# Fitting a nanobody to a helical beta-lactamase

A glutamate on the surface of Helicobacter pylori beta-lactamase shows how much a single residue can offer a binder. In the starting model, it pairs its charge with a nanobody arginine, rests against a leucine and hydrogen-bonds to a glycine backbone. Nearby helices supply hydrophobic side chains and more acidic ones.

The target sequence: MASQTPKELVDLGMLSYGKQDFSKARKYFERACNLNYGGGCGALGDLYDDGKGVEKNLTKAAYLYSKACELKESFGCGALAVLYINGQGVEKNLTKADQYISKACKLGDQEACEVLKEK

The starting nanobody: EVQLVESGGGLVQPGGSLRLSCAASGFLFNYYAMSWVRQAPGKGLEWIGRILASGSKKYNPSLESLVTISRDNSKNTLYLQMNSLRAEDTATYYCARPKHFGANPEHVDFDYWGQGTTVTVSS

All structures and outcomes here are computed predictions, not measurements. Each round changes the parent, meaning the best design so far. Numbering runs sequentially along each chain, without an antibody scheme, and the nanobody's binding loops are CDR1, CDR2 and CDR3.

## CDR1 and CDR3 at the hydrophobic patch

Round 1 changes leucine 28 to proline, and predicted affinity moves upward. Leu28 lies against target Leu94, whereas proline meets target Ile85, and the binder's Tyr31 gains packing against target Asp98. Proline restricts the backbone and may steady the loop. It carries forward.

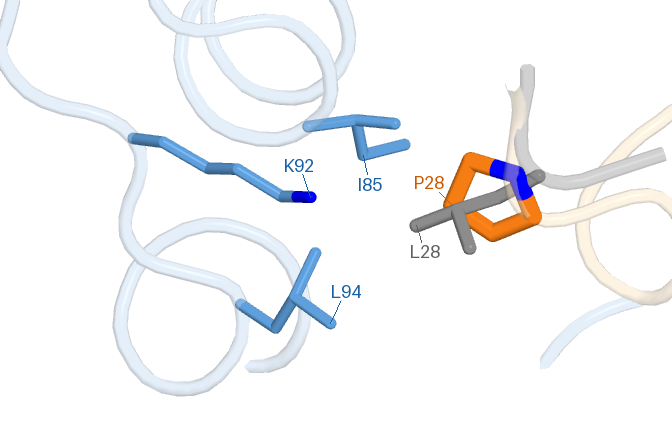
Leucine 28 to proline, with the old side chain gray, the new one orange, and target Ile85, Lys92 and Leu94 blue. Each close-up shows one of several predicted models, with close polar atoms joined by dashes; only those that persist from model to model count as bonds in the text.

In round 2, the tyrosine 31 to phenylalanine variant is severely impaired in modelled binding. Tyr31 touches target Ile85, Asp98, Ile101, Val115 and Lys119, and hydrogen-bonds to Asp98. Without its hydroxyl, the binder cannot be placed reliably, suggesting that this bond is an anchor.

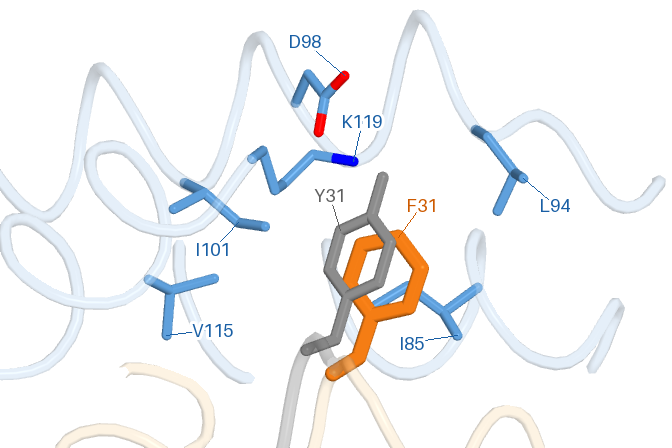
Tyrosine 31 to phenylalanine, near target Ile85, Asp98, Ile101 and Val115.

Taken on its own in round 3, alanine 103 to arginine is predicted to favor binding. Alanine only grazes target Glu111, while arginine reaches target Phe75. That reach may outweigh the losses: binder Lys99 and His100 give up bonds to target Asp46, and binder Phe101 leaves target Val115. Arg103 joins the parent.

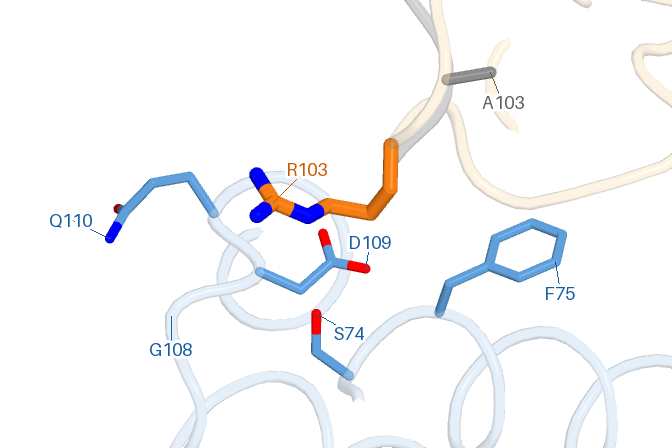
Alanine 103 to arginine, near target Ser74, Phe75 and Gln110.

For phenylalanine 101 to tyrosine in round 4, computed binding is about steady. Either ring sits against target Gly78, Val82 and Ile101. Tyrosine trades target Ile85 for Val115, apparently an even exchange, and the parent keeps phenylalanine.

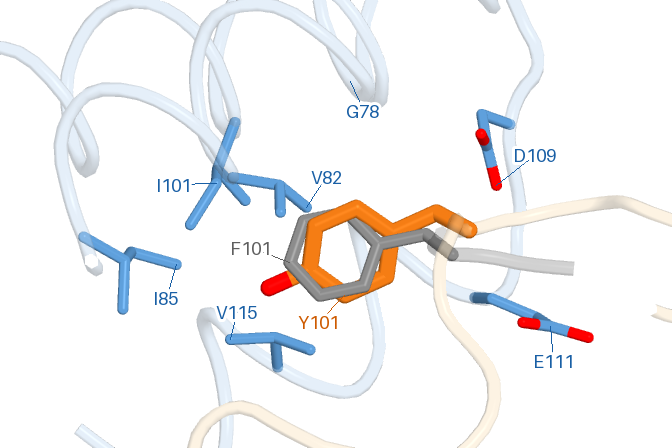
Phenylalanine 101 to tyrosine, among target Gly78, Val82, Ile85, Ile101 and Val115.

In round 5, tyrosine 32 to phenylalanine leaves the modelled nanobody much worse at binding. A hydrogen bond to target Asn86 gives way to packing against target Val82 and Ile85, which seems poor compensation in this parent.

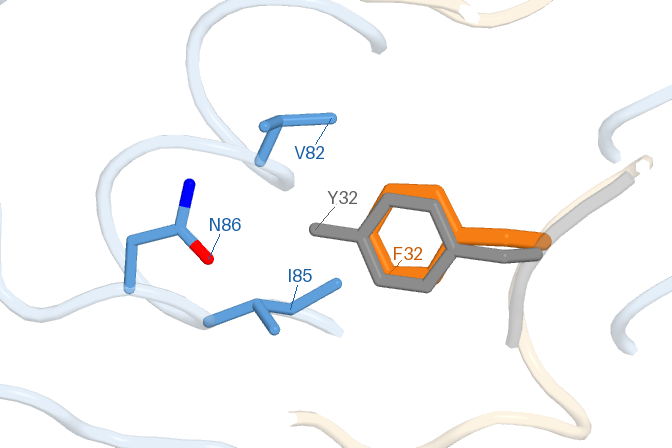
Tyrosine 32 to phenylalanine, beside target Val82, Ile85 and Asn86.

## CDR2 and its neighboring loops

Under round 6's replacement, lysine 57 to threonine, predicted affinity moves downward. Neither residue holds a lasting contact with the target, so the contacts do not explain the drop.

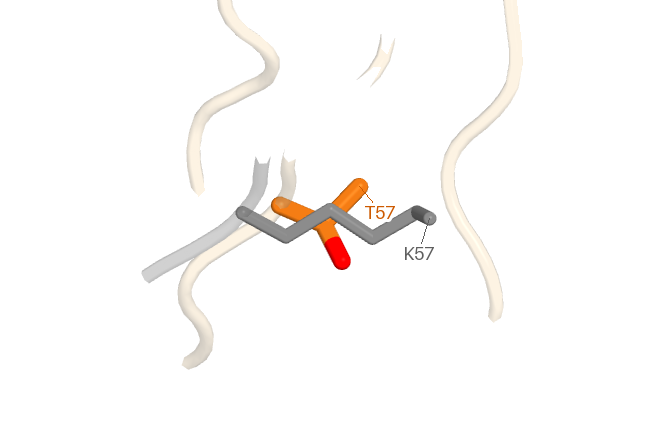
Lysine 57 to threonine, with no target residue near enough to draw.

Round 7 combines leucine 52 to tyrosine with serine 54 to asparagine, and expected binding is badly impaired. Position 52 keeps target Glu111 but loses Glu114, while asparagine preserves serine's hydrogen bond and packing with that same Glu114. This round alone cannot divide the blame.

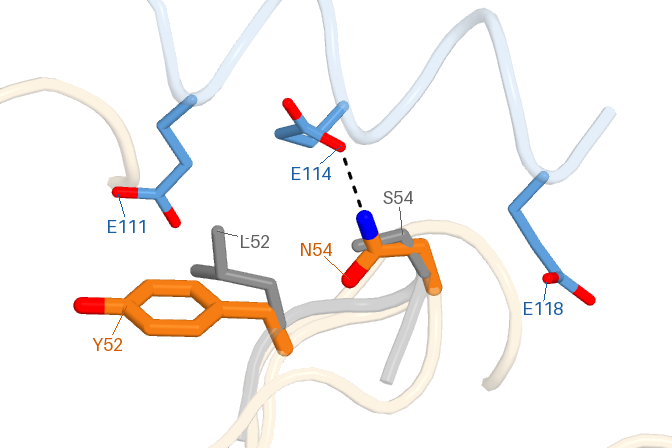
Leucine 52 to tyrosine and serine 54 to asparagine, with target Glu111, Glu114 and Glu118.

Taken on its own in round 8, serine 54 to asparagine strongly disfavors binding in the model. Its contacts with target Glu114 persist, so they offer no explanation, though the larger side chain may fit poorly beside the helix. Asparagine alone could account for round 7, leaving the effect of Tyr52 unknown.

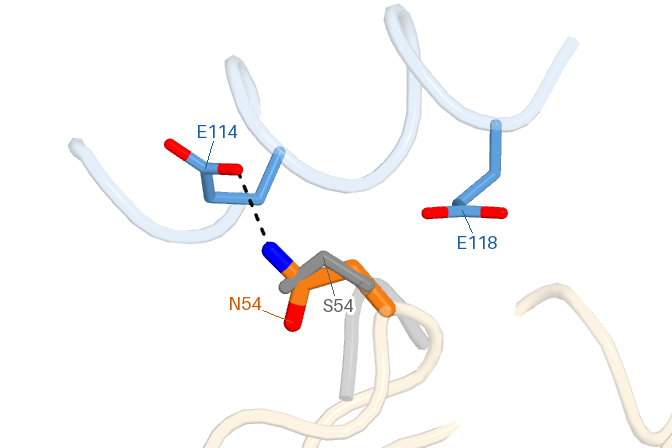
Serine 54 to asparagine, beside target Glu114 and Glu118.

For round 9's pair, tyrosine 32 to phenylalanine and arginine 103 to serine, predicted binding is far lower. Position 32 again swaps its bond to target Asn86 for hydrophobic packing, and serine loses arginine's contact with target Phe75. Since Phe32 alone is costly in this parent, serine's share is unclear.

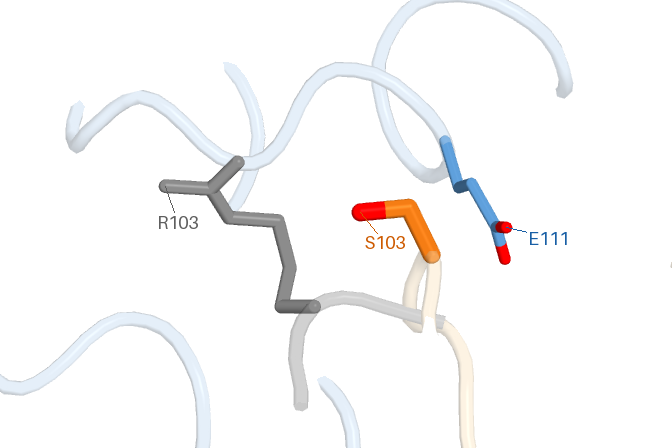
Arginine 103 to serine near target Glu111, with the old binder overlaid on the new pose.

In round 10, serine 54 to alanine leaves the modelled nanobody better at binding. Alanine still touches target Glu114, hydrogen-bonds to it through the backbone and adds packing against target Lys117. The backbone of binder Gly55 also gains a bond to Glu114. Alongside the asparagine result, this suggests that a small side chain lets the loop settle closer. Ala54 carries forward.

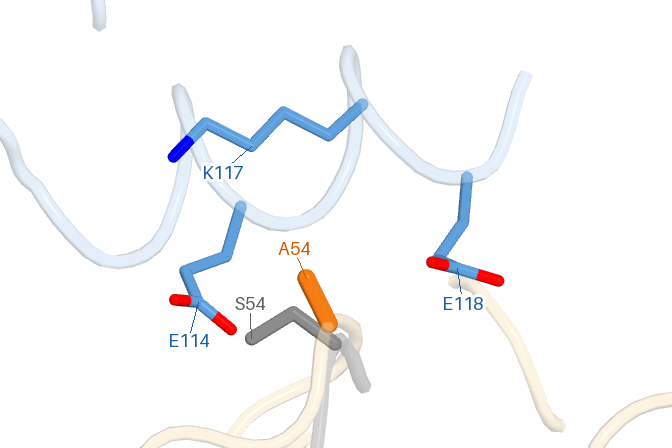
Serine 54 to alanine, with target Glu114, Lys117 and Glu118.

## The aromatic contacts and the acidic rim

Round 11 pairs tyrosine 32 to phenylalanine with phenylalanine 101 to tyrosine, and predicted affinity rises. Position 32 loses its bond to target Asn86 but stays against Ile85. Tyr101 keeps target Gly78, Val82 and Ile101 and adds Glu111 and Val115, while binder Asn30 gains a hydrogen bond to the backbone of target Glu118.

Both replacements enter the parent, although neither helps alone in earlier rounds. They may cooperate, or Ala54 may have changed their setting; no variant separates these possibilities.

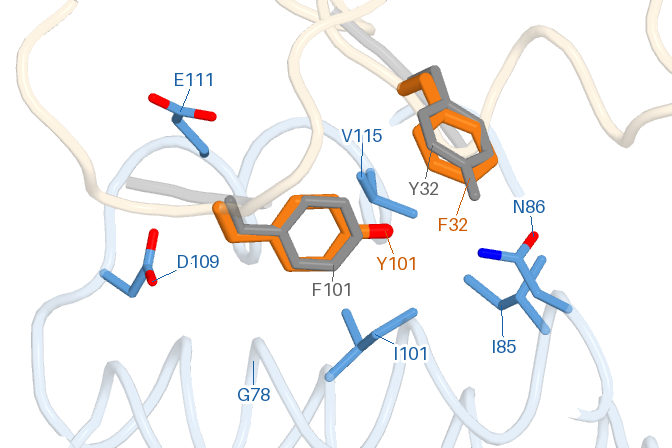
Tyrosine 32 to phenylalanine and phenylalanine 101 to tyrosine, near target Ile85, Asn86, Glu111 and Val115.

In round 12, the aspartate 109 to methionine variant has impaired computed binding. The binder's Asp109 sits near target Asp50, and methionine replaces that like-charge pairing with packing. This looks attractive, but binder Asn30 loses its bond to target Glu118, which may contribute to the drop.

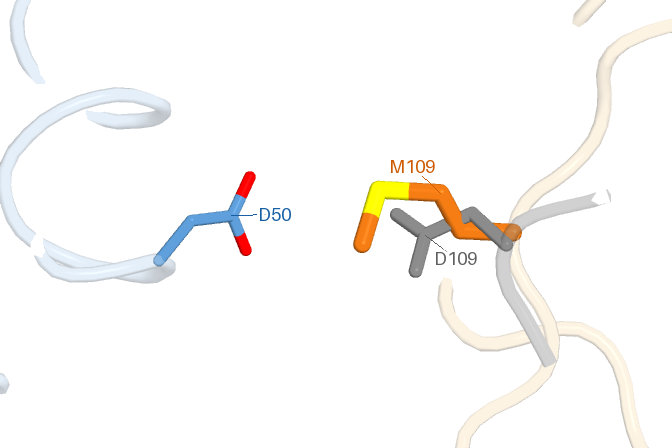
Aspartate 109 to methionine, beside target Asp50.

On its own in round 13, tyrosine 31 to lysine is predicted to disfavor binding sharply. Lysine could in principle pair with target Asp98, yet no dependable bound arrangement emerges. It probably cannot reproduce a ring that covers target Ile85, Ile101 and Val115 while positioning a hydrogen bond.

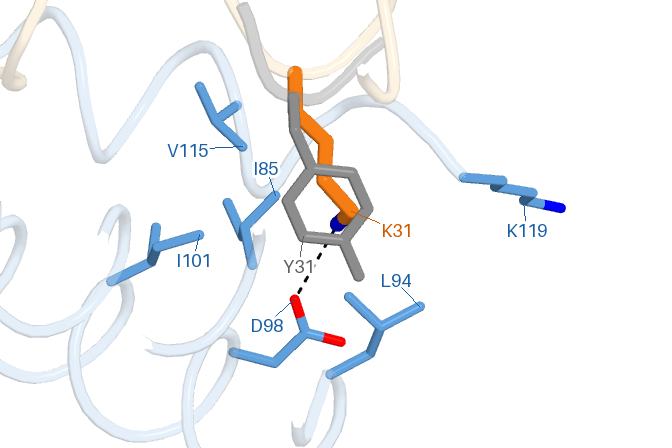
Tyrosine 31 to lysine, near target Ile85, Asp98, Ile101 and Val115.

For glycine 55 to lysine in round 14, modelled binding is lower. Position 55 retains its backbone bond to target Glu114, but neighboring binder Ser56 loses its own. Glycine may permit a turn that matters more than a positive charge beside the glutamate.

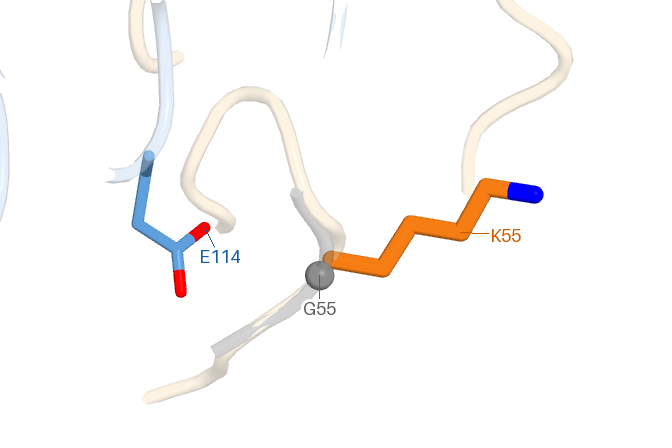
Glycine 55 to lysine, beside target Glu114.

In round 15, tyrosine 31 to phenylalanine plus arginine 103 to isoleucine leaves the nanobody far worse at binding in the model. The replacements remove the groups that hydrogen-bond to target Asp98 and form a salt bridge with target Asp46, and the binder's placement becomes uncertain. Phe31 alone has that effect in round 2, so isoleucine cannot be judged separately.

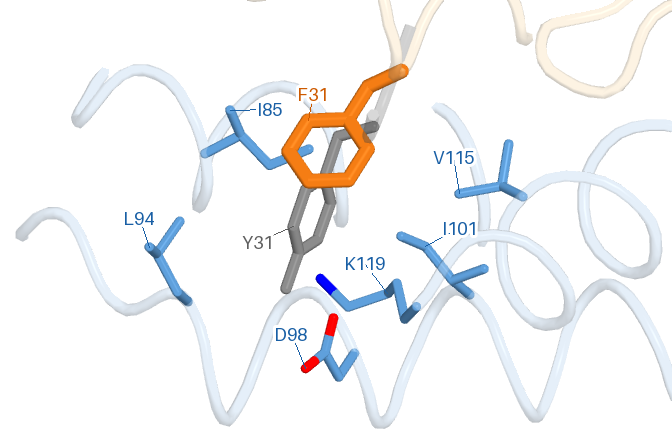
Tyrosine 31 to phenylalanine, with target Ile85, Asp98, Ile101 and Val115 around it.

Under round 16's leucine 52 to aspartate, predicted affinity falls steeply. Leucine lies against target Glu111 and Glu114; aspartate keeps only Glu111. Binder Ala53 also loses contact with Glu114, and Ala54 loses its backbone bond there and its packing against target Lys117. Charge repulsion plausibly pushes the loop away.

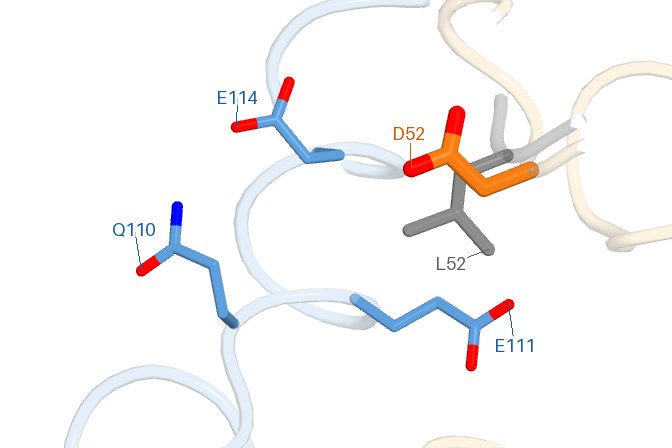
Leucine 52 to aspartate, near target Gln110, Glu111 and Glu114.

## The base of CDR3

In round 17, the arginine 97 to tyrosine variant is greatly impaired in predicted binding. Arginine only brushes target Asn86, and tyrosine makes no stable target contact. Elsewhere, binder Arg103, Tyr101 and Asn30 lose contacts with target Asp46, Val115 and Glu118, respectively. Arg97 may therefore support the shape of the loops.

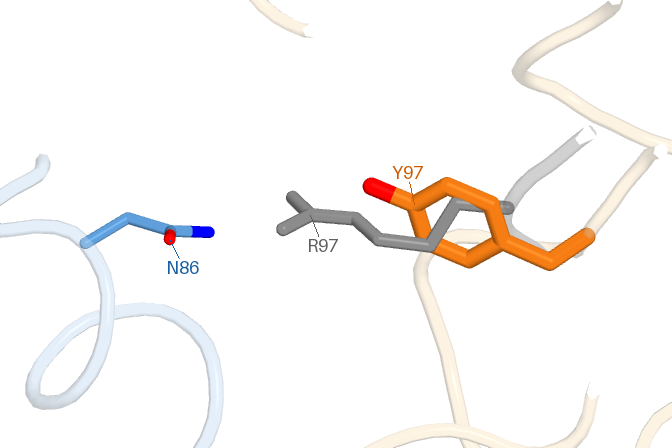
Arginine 97 to tyrosine, near target Asn86.

Taken alone in round 18, lysine 99 to isoleucine heavily disfavors computed binding. Lysine forms salt bridges with target Asp49 and Asp50, while the shorter, uncharged isoleucine finds no lasting partner. Losing that charge pairing is the likely cause.

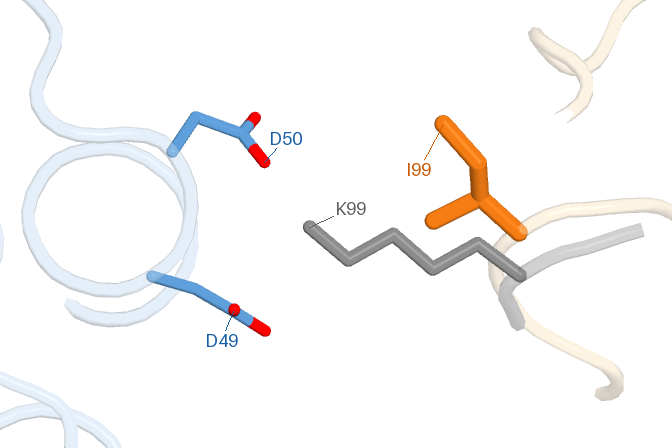
Lysine 99 to isoleucine, with target Asp49 and Asp50.

## The whole interface

The best design comes from round 11 and is predicted to bind far better than the starting nanobody. It carries Pro28, Phe32, Ala54, Tyr101 and Arg103.

Its sequence: EVQLVESGGGLVQPGGSLRLSCAASGFPFNYFAMSWVRQAPGKGLEWIGRILAAGSKKYNPSLESLVTISRDNSKNTLYLQMNSLRAEDTATYYCARPKHYGRNPEHVDFDYWGQGTTVTVSS

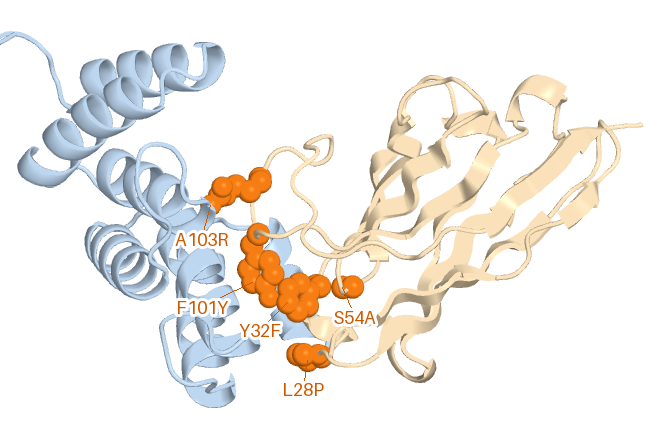
The final complex, with the target pale blue, the binder pale orange and side chains that differ from the start as orange spheres.

On the target's hydrophobic patch, the predictions favor proline at binder position 28 and aromatic rings at 31, 32 and 101. Position 31 calls for tyrosine, whose hydroxyl reaches target Asp98. Phe32 and Tyr101 are favored only as a pair, tested with Ala54 present.

The acidic regions differ in what suits them. Target Asp49, Asp50 and Asp46 favor long, positive side chains at binder positions 99 and 103. Around target Glu114, the predictions prefer a compact loop offering backbone hydrogen bonds, with leucine at 52, alanine at 54 and glycine at 55. They argue against an acid at 52 or added bulk at 54 and 55. They also favor keeping the binder's Lys57, Arg97 and Asp109, even though direct contacts alone make these look dispensable.